# Side-chain swaps in a minibinder against flavodoxin

Target, an Alteromonadaceae flavodoxin: MTALTILAGSVYGNAQHAAETVAESLSAQGIECQVCSDPQVSDVTNAGALLVITSTTGQGDVPPNLEFVFSDLKDQFPLLDRKPFAVCALGDSSYGDTYCAAGRQWFELLSELQGKAVAEMLEVDAIECFEPEKPVLAFVESIKDELVV

Starting binder, 88 residues: MSLYEFNKALTKIMVSIAEKAKKDMSKETRRQLVGLRHLGEETYDFFKNYSEEDVLNLFYNIVKDDLSDENFEEVAEEILEVIKEVRQ

Computed backbone of the complex, before any changes:
């Protein structure tokens, strides 16, 4: 049903804003998008393609609003049968070891579930870019033909 | 004003600072501005509960080496508008 499902994980709303920006742009192009801020496993398995836009907590963890679906995916381990996916990590390079850690966890999980990564994970550093929706949108536009078939 | 709306307003202030400072804006100033935004509710409460002078001084001390006083005056007007909105 939905061509692209966008999972947005953030503490301060930056990932949600980027997800809404992408969804608005792709919908204007006739691509049906769903932004999920409280997703279920079925939102992942039923999607035609997946985009994860996520920040990282100060402890290096997945943001709270994606915590349950992340855990459920690990437990249920539904095979994605080459479902296209991409990940955008919203990070802060001043955090060192935890920089973009949630994004890496998502990329690894979806790969382990046999999803098809259509590109390397995008990293957007808050120190370099205050408005992450701009590079996220540009990234998605550059890969949309591989992401949404 | 919700915390989400405040974060967007704060981001607009940060963008305004970067546009006015251009090449003069240091990485340390960027780190401090991002840090204010990462504090979330604490920064929001500071805007809500402290004097306008305290809020403006916080920003001035962060940006004074990267912005002229004239450019800071323009940013100060933007900060004051956000303070007003937060206190609605």

The site on the target combines the loop residues Tyr12 and Gly13, helical Asn14, Gln16, His17 and Glu20, a patch of Asp92, Ser94 and Tyr95, and a loop bearing Ala126, Ile127, Glu128, Phe130 and Glu131. The binder meets it mainly with helices 1 and 2.

Structures and binding changes here all come from a model's assessment of each variant, with nothing measured. Every swap is in the binder, and each design is built on and compared with the parent, the best design so far.

## Helix 2 and its neighbours

The first design is p.Leu33Tyr, in helix 2, where the leucine just grazes target Phe130. Computed binding goes down sharply, and the model cannot place the binder reliably. Tyrosine may be too bulky or polar for this spot.

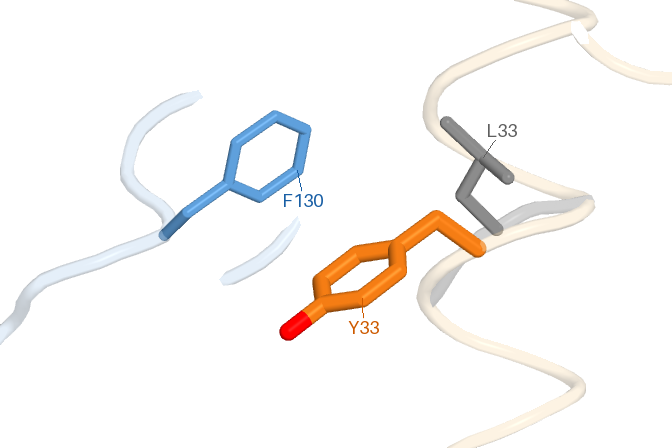
The p.Leu33Tyr swap by target Phe130, with the old side chain gray, the new one orange and target residues blue. These views use one predicted model apiece and draw its polar contacts as dashes; the text goes by what most predictions agree on, which may be fewer bonds.

Next come p.Tyr4Trp, p.Arg37Lys and p.His38Tyr. Tyr4, in helix 1, lies against target Gly13 and His17 and hydrogen-bonds to Glu20. In helix 2, Arg37 hydrogen-bonds to target Phe130's backbone, and His38's backbone to target Tyr12. This design is predicted to bind far worse, with no dependable pose. Losing the tyrosine hydroxyl or arginine's reach could each contribute.

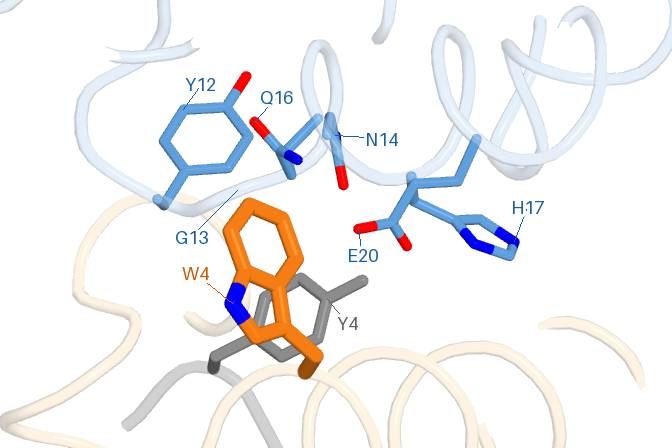
The p.Tyr4Trp swap near target Gly13, His17 and Glu20.

Another design combines p.Lys8Met, p.His38Asp and p.Glu41Asp. Lys8 (helix 1) and Glu41 (helix 3) have no consistent target contact, while His38 has its backbone bond. The set is predicted to improve binding and becomes the parent. Met8 now rests on target His17, and Asp41 brushes Tyr12. Asp38 keeps the backbone bond but sits near the like charge of target Asp92. The new methionine packing may outweigh that repulsion, though no swap is isolated.

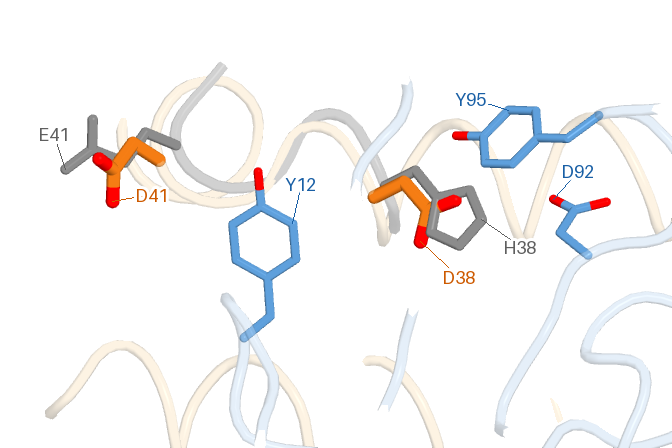
The p.His38Asp and p.Glu41Asp swaps with target Tyr12, Asp92 and Tyr95.

In the loop after helix 2, p.Leu39Gln replaces a leucine that skims target Tyr12. Computed binding goes up, and the swap is kept. Glutamine touches Tyr12 just as lightly, so the contacts don't explain the gain.

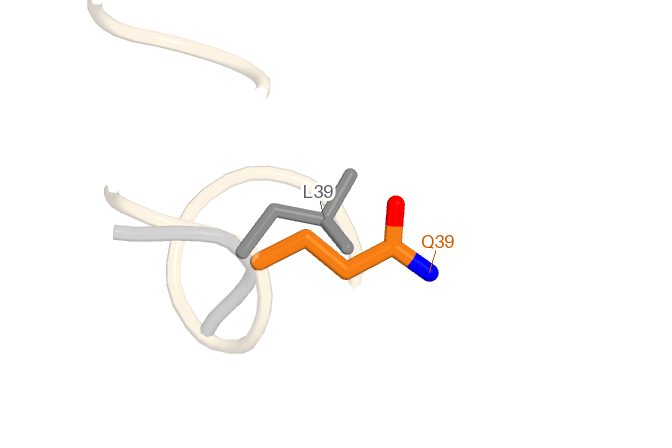
The p.Leu39Gln swap, with no target residue near enough to draw.

## The target's Ile127 loop

The following design carries p.Thr11Val, p.Val34His and p.Gly40Arg. Thr11 (helix 1) lightly touches target Phe130 and Glu131, Val34 (helix 2) nestles against Ala126, Ile127 and Phe130, and Gly40 (helix 3) grazes Tyr12. The model predicts much worse binding and settles on no clear pose. A larger, polar histidine in valine's hydrophobic niche is one plausible cause.

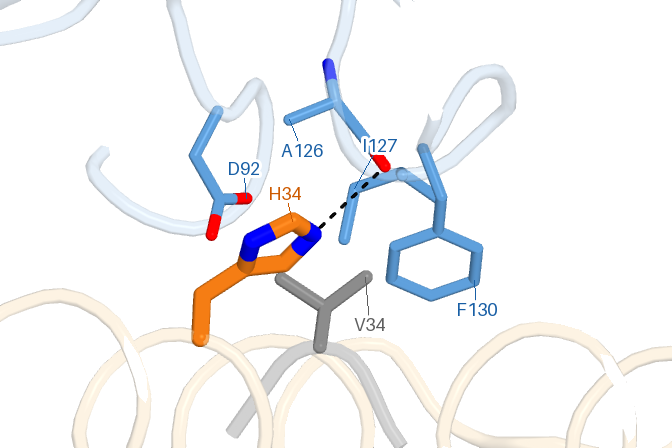
The p.Val34His swap among target Asp92, Ala126, Ile127 and Phe130.

With p.Arg30Lys, p.Arg37Ile and p.Asp41Tyr, two helix 2 arginines change together. Arg30 hydrogen-bonds to target Ile127's backbone and lies against Ile127 and Phe130. Arg37 bonds to Phe130's backbone, and Asp41 rests on target Tyr12. Computed binding drops steeply, leaving the placement uncertain. Arginine's guanidinium suits backbone carbonyls; lysine may imitate it poorly, and isoleucine's side chain cannot hydrogen-bond.

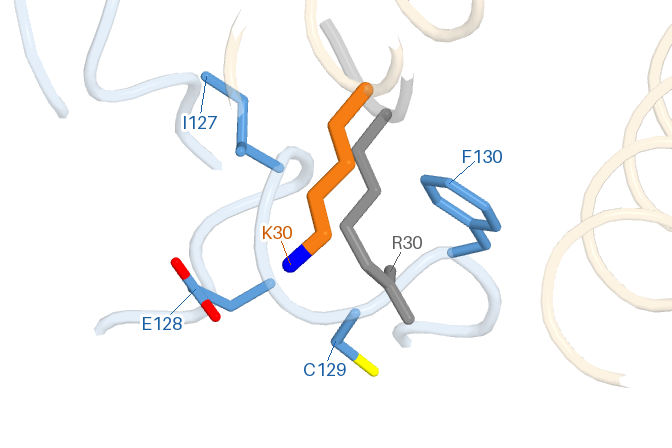
The p.Arg30Lys swap beside target Ile127, Glu128 and Phe130.

Then come p.Thr11Ser, p.Lys27Glu and p.Arg31Leu. Thr11 has its light contacts, while Lys27 and Arg31 in helix 2 both lean on target Ile127. The trio is predicted to impair binding severely, and no trustworthy pose emerges. Removing two positive charges and adding a negative one near target Glu128 may be unfavorable.

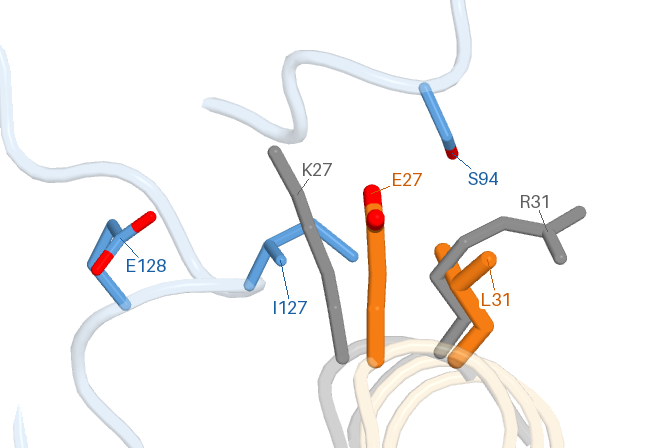
The p.Arg31Leu and p.Lys27Glu swaps near target Ser94, Ile127 and Glu128.

## Helices 3 and 1

The swap p.Phe46Tyr alters a helix 3 residue with no regular target contact. Computed binding stays about level, and the parent is retained. Tyr46 makes no regular contact either, which probably explains the indifference, although binder Val15 gains packing on target Phe130 and Gly40 a backbone bond to Tyr12.

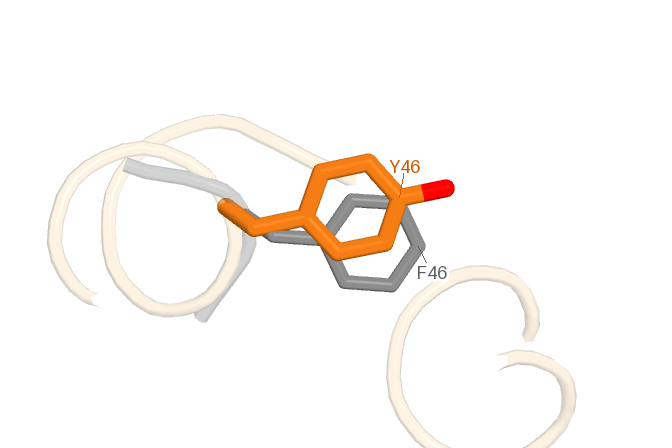
The p.Phe46Tyr swap, with no target residue within drawing range.

Now consider p.Met14Leu, p.Ala18Glu and p.Arg37Gln. In helix 1, Met14 sits against target Phe130 and Ala18 just reaches it; Arg37 bonds to its backbone. This design is predicted to bind much worse. Leu14 and Glu18 both contact the ring, but Gln37 loses the hydrogen bond. Binder Met25 and Lys27 lose their packing, while Arg30 gains a bond to target Glu128's backbone. The missing Arg37 bond and a new charge beside an aromatic ring are both suspects.

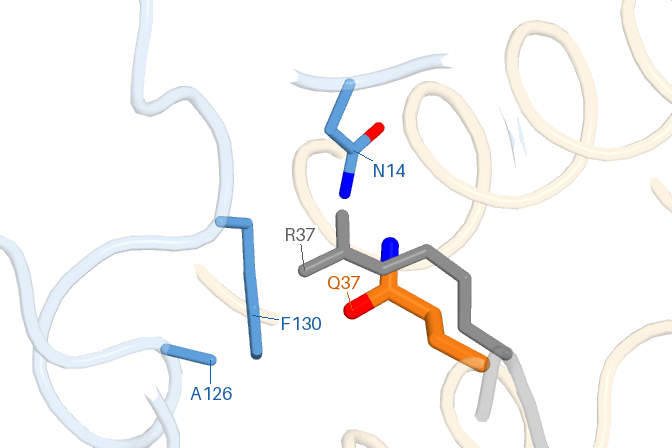
The p.Arg37Gln swap with target Asn14, Ala126 and Phe130.

Another combination is p.Tyr4Ala, p.Met8Leu and p.Arg31Tyr. In the parent, Tyr4 covers target Gly13 and His17 and hydrogen-bonds to His17, Met8 also meets His17, and Arg31 meets Ile127. Computed binding goes down heavily. Leu8 still reaches His17 and Tyr31 contacts target Ser94 and Ile127, but Ala4 only brushes Tyr12 and Gly13. Losing Tyr4's ring and hydroxyl seems the likeliest cause.

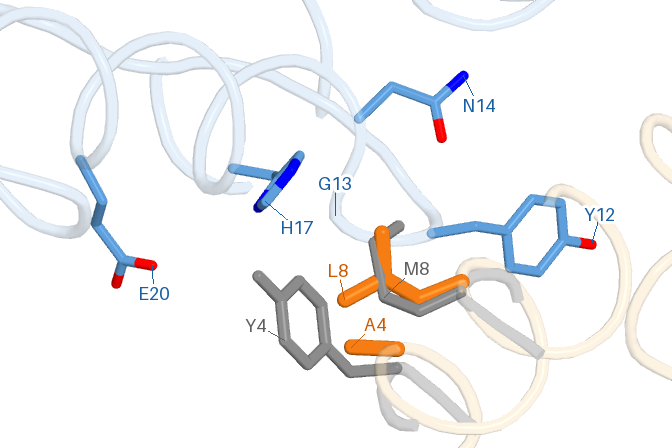
The p.Tyr4Ala and p.Met8Leu swaps near target Gly13, His17 and Glu20.

Helix 1 next takes p.Tyr4Glu, p.Met8Gln and p.Thr11Phe, changing both residues on target His17 and the threonine bordering Phe130 and Glu131. Far worse binding is predicted, without a credible pose. Glu4 could repel target Glu20, and Phe11 could crowd the interface.

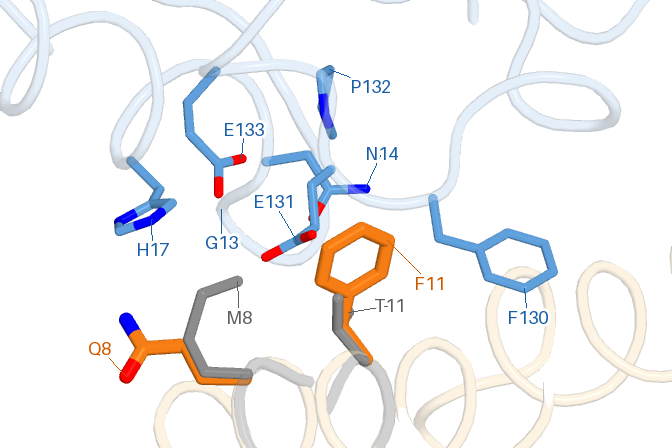
The p.Thr11Phe and p.Met8Gln swaps, overlaid on the parent's pose, near target His17, Phe130 and Glu131.

## Around target Phe130 and Tyr12

On its own, p.Ala18Leu enlarges the alanine at the edge of target Phe130. Computed binding hardly moves, so the parent stays. Leu18 packs against the ring, but binder Met25 loses Phe130 and Lys27 loses Ile127, suggesting an even trade.

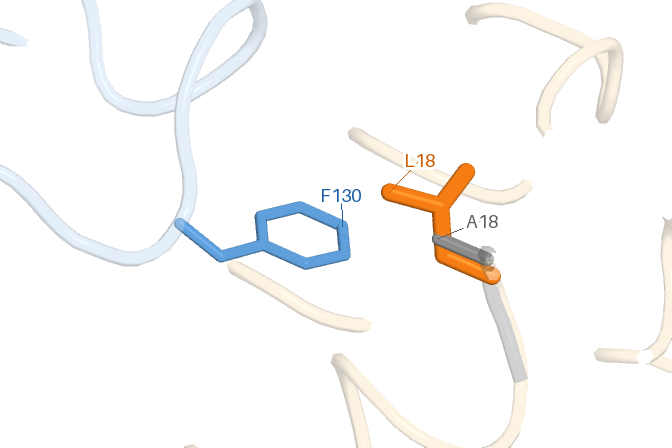
The p.Ala18Leu swap next to target Phe130.

Near the start of helix 1, p.Leu3Met replaces a leucine with no lasting target contact. The design is predicted to bind better and takes over as parent. Met3 lies against target Tyr12, which also gains hydrogen bonds from binder Asp41 and Gly40's backbone. The flexible, unbranched methionine probably reaches a ring that leucine cannot.

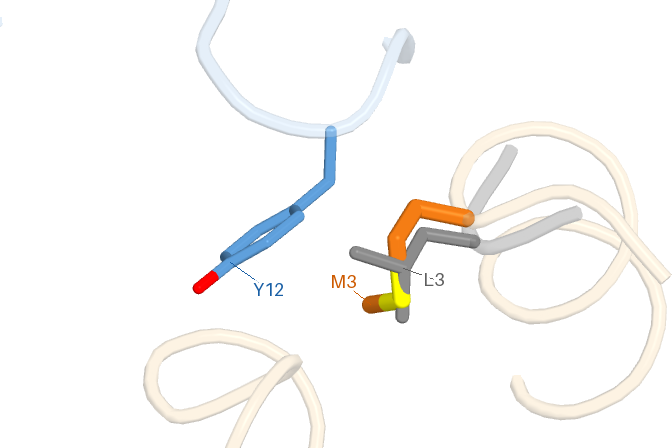
The p.Leu3Met swap beside target Tyr12.

The next design has p.Arg37Lys, p.Asp38Asn and p.Asp41Tyr. Arg37 holds target Phe130's backbone, Asp38 now hydrogen-bonds to Tyr95 while close to Asp92, and Asp41 both packs and hydrogen-bonds with Tyr12. Computed binding falls a long way. Lys37 bonds to target Asn14 instead, Asn38 bonds to Asp92, and Tyr41 keeps only the packing. Binder Asn7 gains a bond to Tyr12's backbone. Relieving the charge repulsion apparently fails to compensate for the original hydrogen bonds.

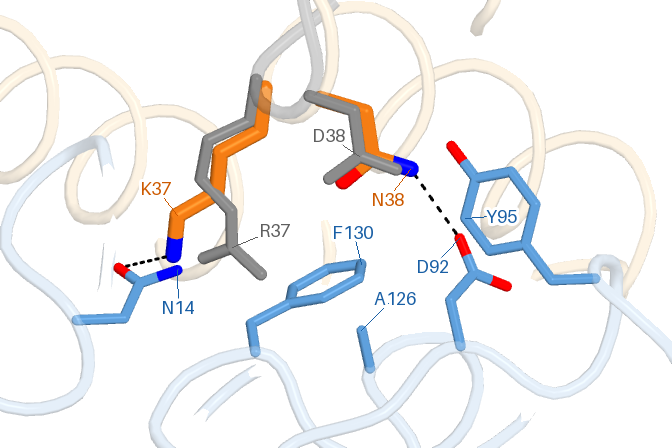
The p.Arg37Lys and p.Asp38Asn swaps with target Asn14, Asp92, Tyr95 and Phe130.

Then p.Ala18Leu returns alongside p.Glu5Asp and p.Met25Leu. Glu5 (helix 1) has no stable target contact, Ala18 grazes target Phe130, and Met25, in the loop before helix 2, rests on it. Computed binding goes up, and all three are carried forward. Both leucines pack on Phe130, while Asp5 stays out of steady contact. Since Leu18 alone cost Met25 its contact, the leucines may fit together better, though an Asp5 contribution isn't excluded.

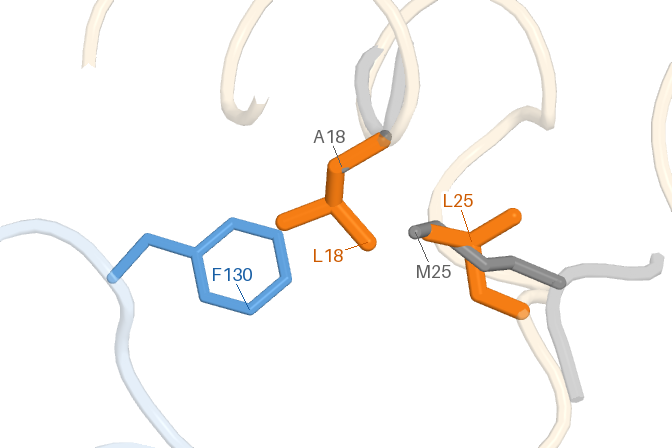
The p.Met25Leu and p.Ala18Leu swaps around target Phe130.

The swap p.Met14Phe puts an aromatic ring where methionine presses on target Phe130. It is predicted to impair binding and is not kept. Phe14 still contacts Phe130, but binder Leu33 no longer does, so the rigid ring may displace its neighbour.

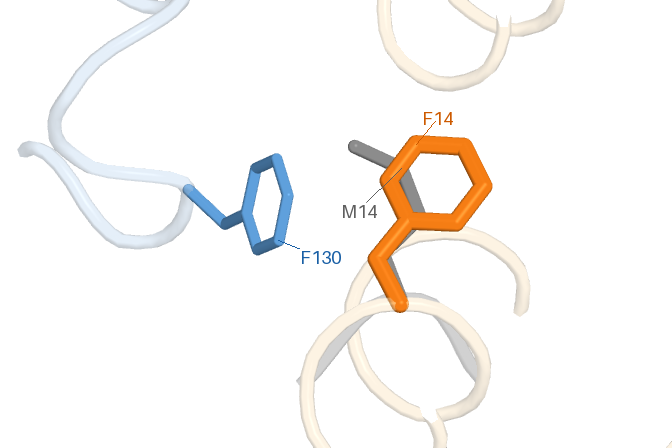
The p.Met14Phe swap against target Phe130.

## The whole interface

The best design carries p.Leu3Met, p.Glu5Asp, p.Lys8Met, p.Ala18Leu, p.Met25Leu, p.His38Asp, p.Leu39Gln and p.Glu41Asp. It is predicted to bind far better than the starting binder, with a confidently modelled interface.

Final binder: MSMYDFNMALTKIMVSILEKAKKDLSKETRRQLVGLRDQGDETYDFFKNYSEEDVLNLFYNIVKDDLSDENFEEVAEEILEVIKEVRQ

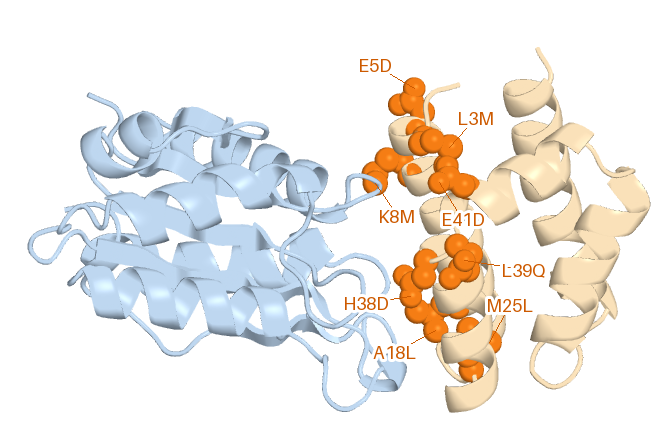
The final complex, with the target pale blue, the binder pale orange and the changed side chains as orange spheres.

The predictions favor surrounding target Phe130 with nonaromatic hydrophobic side chains: binder Met14, Leu18, Leu25, Leu33 and Val34. They also favor keeping Arg30 and Arg37, which hydrogen-bond to that loop's backbone, and Arg31 against target Ile127. Across the site, target Tyr12 suits a flexible Met3 and a short, hydrogen-bonding Asp41. Target His17 suits Met8 and Tyr4, with the tyrosine also bonding to Glu20. Binder Asp38 bonds to target Tyr95 and is tolerated despite nearby Asp92.

The clearest things to avoid, each tested alone, are tyrosine at binder position 33 and phenylalanine at 14. Every design replacing Tyr4, Thr11, Arg30, Arg31, Val34 or Arg37 is also predicted to bind far worse, but those swaps always come in groups, so their individual importance remains an inference.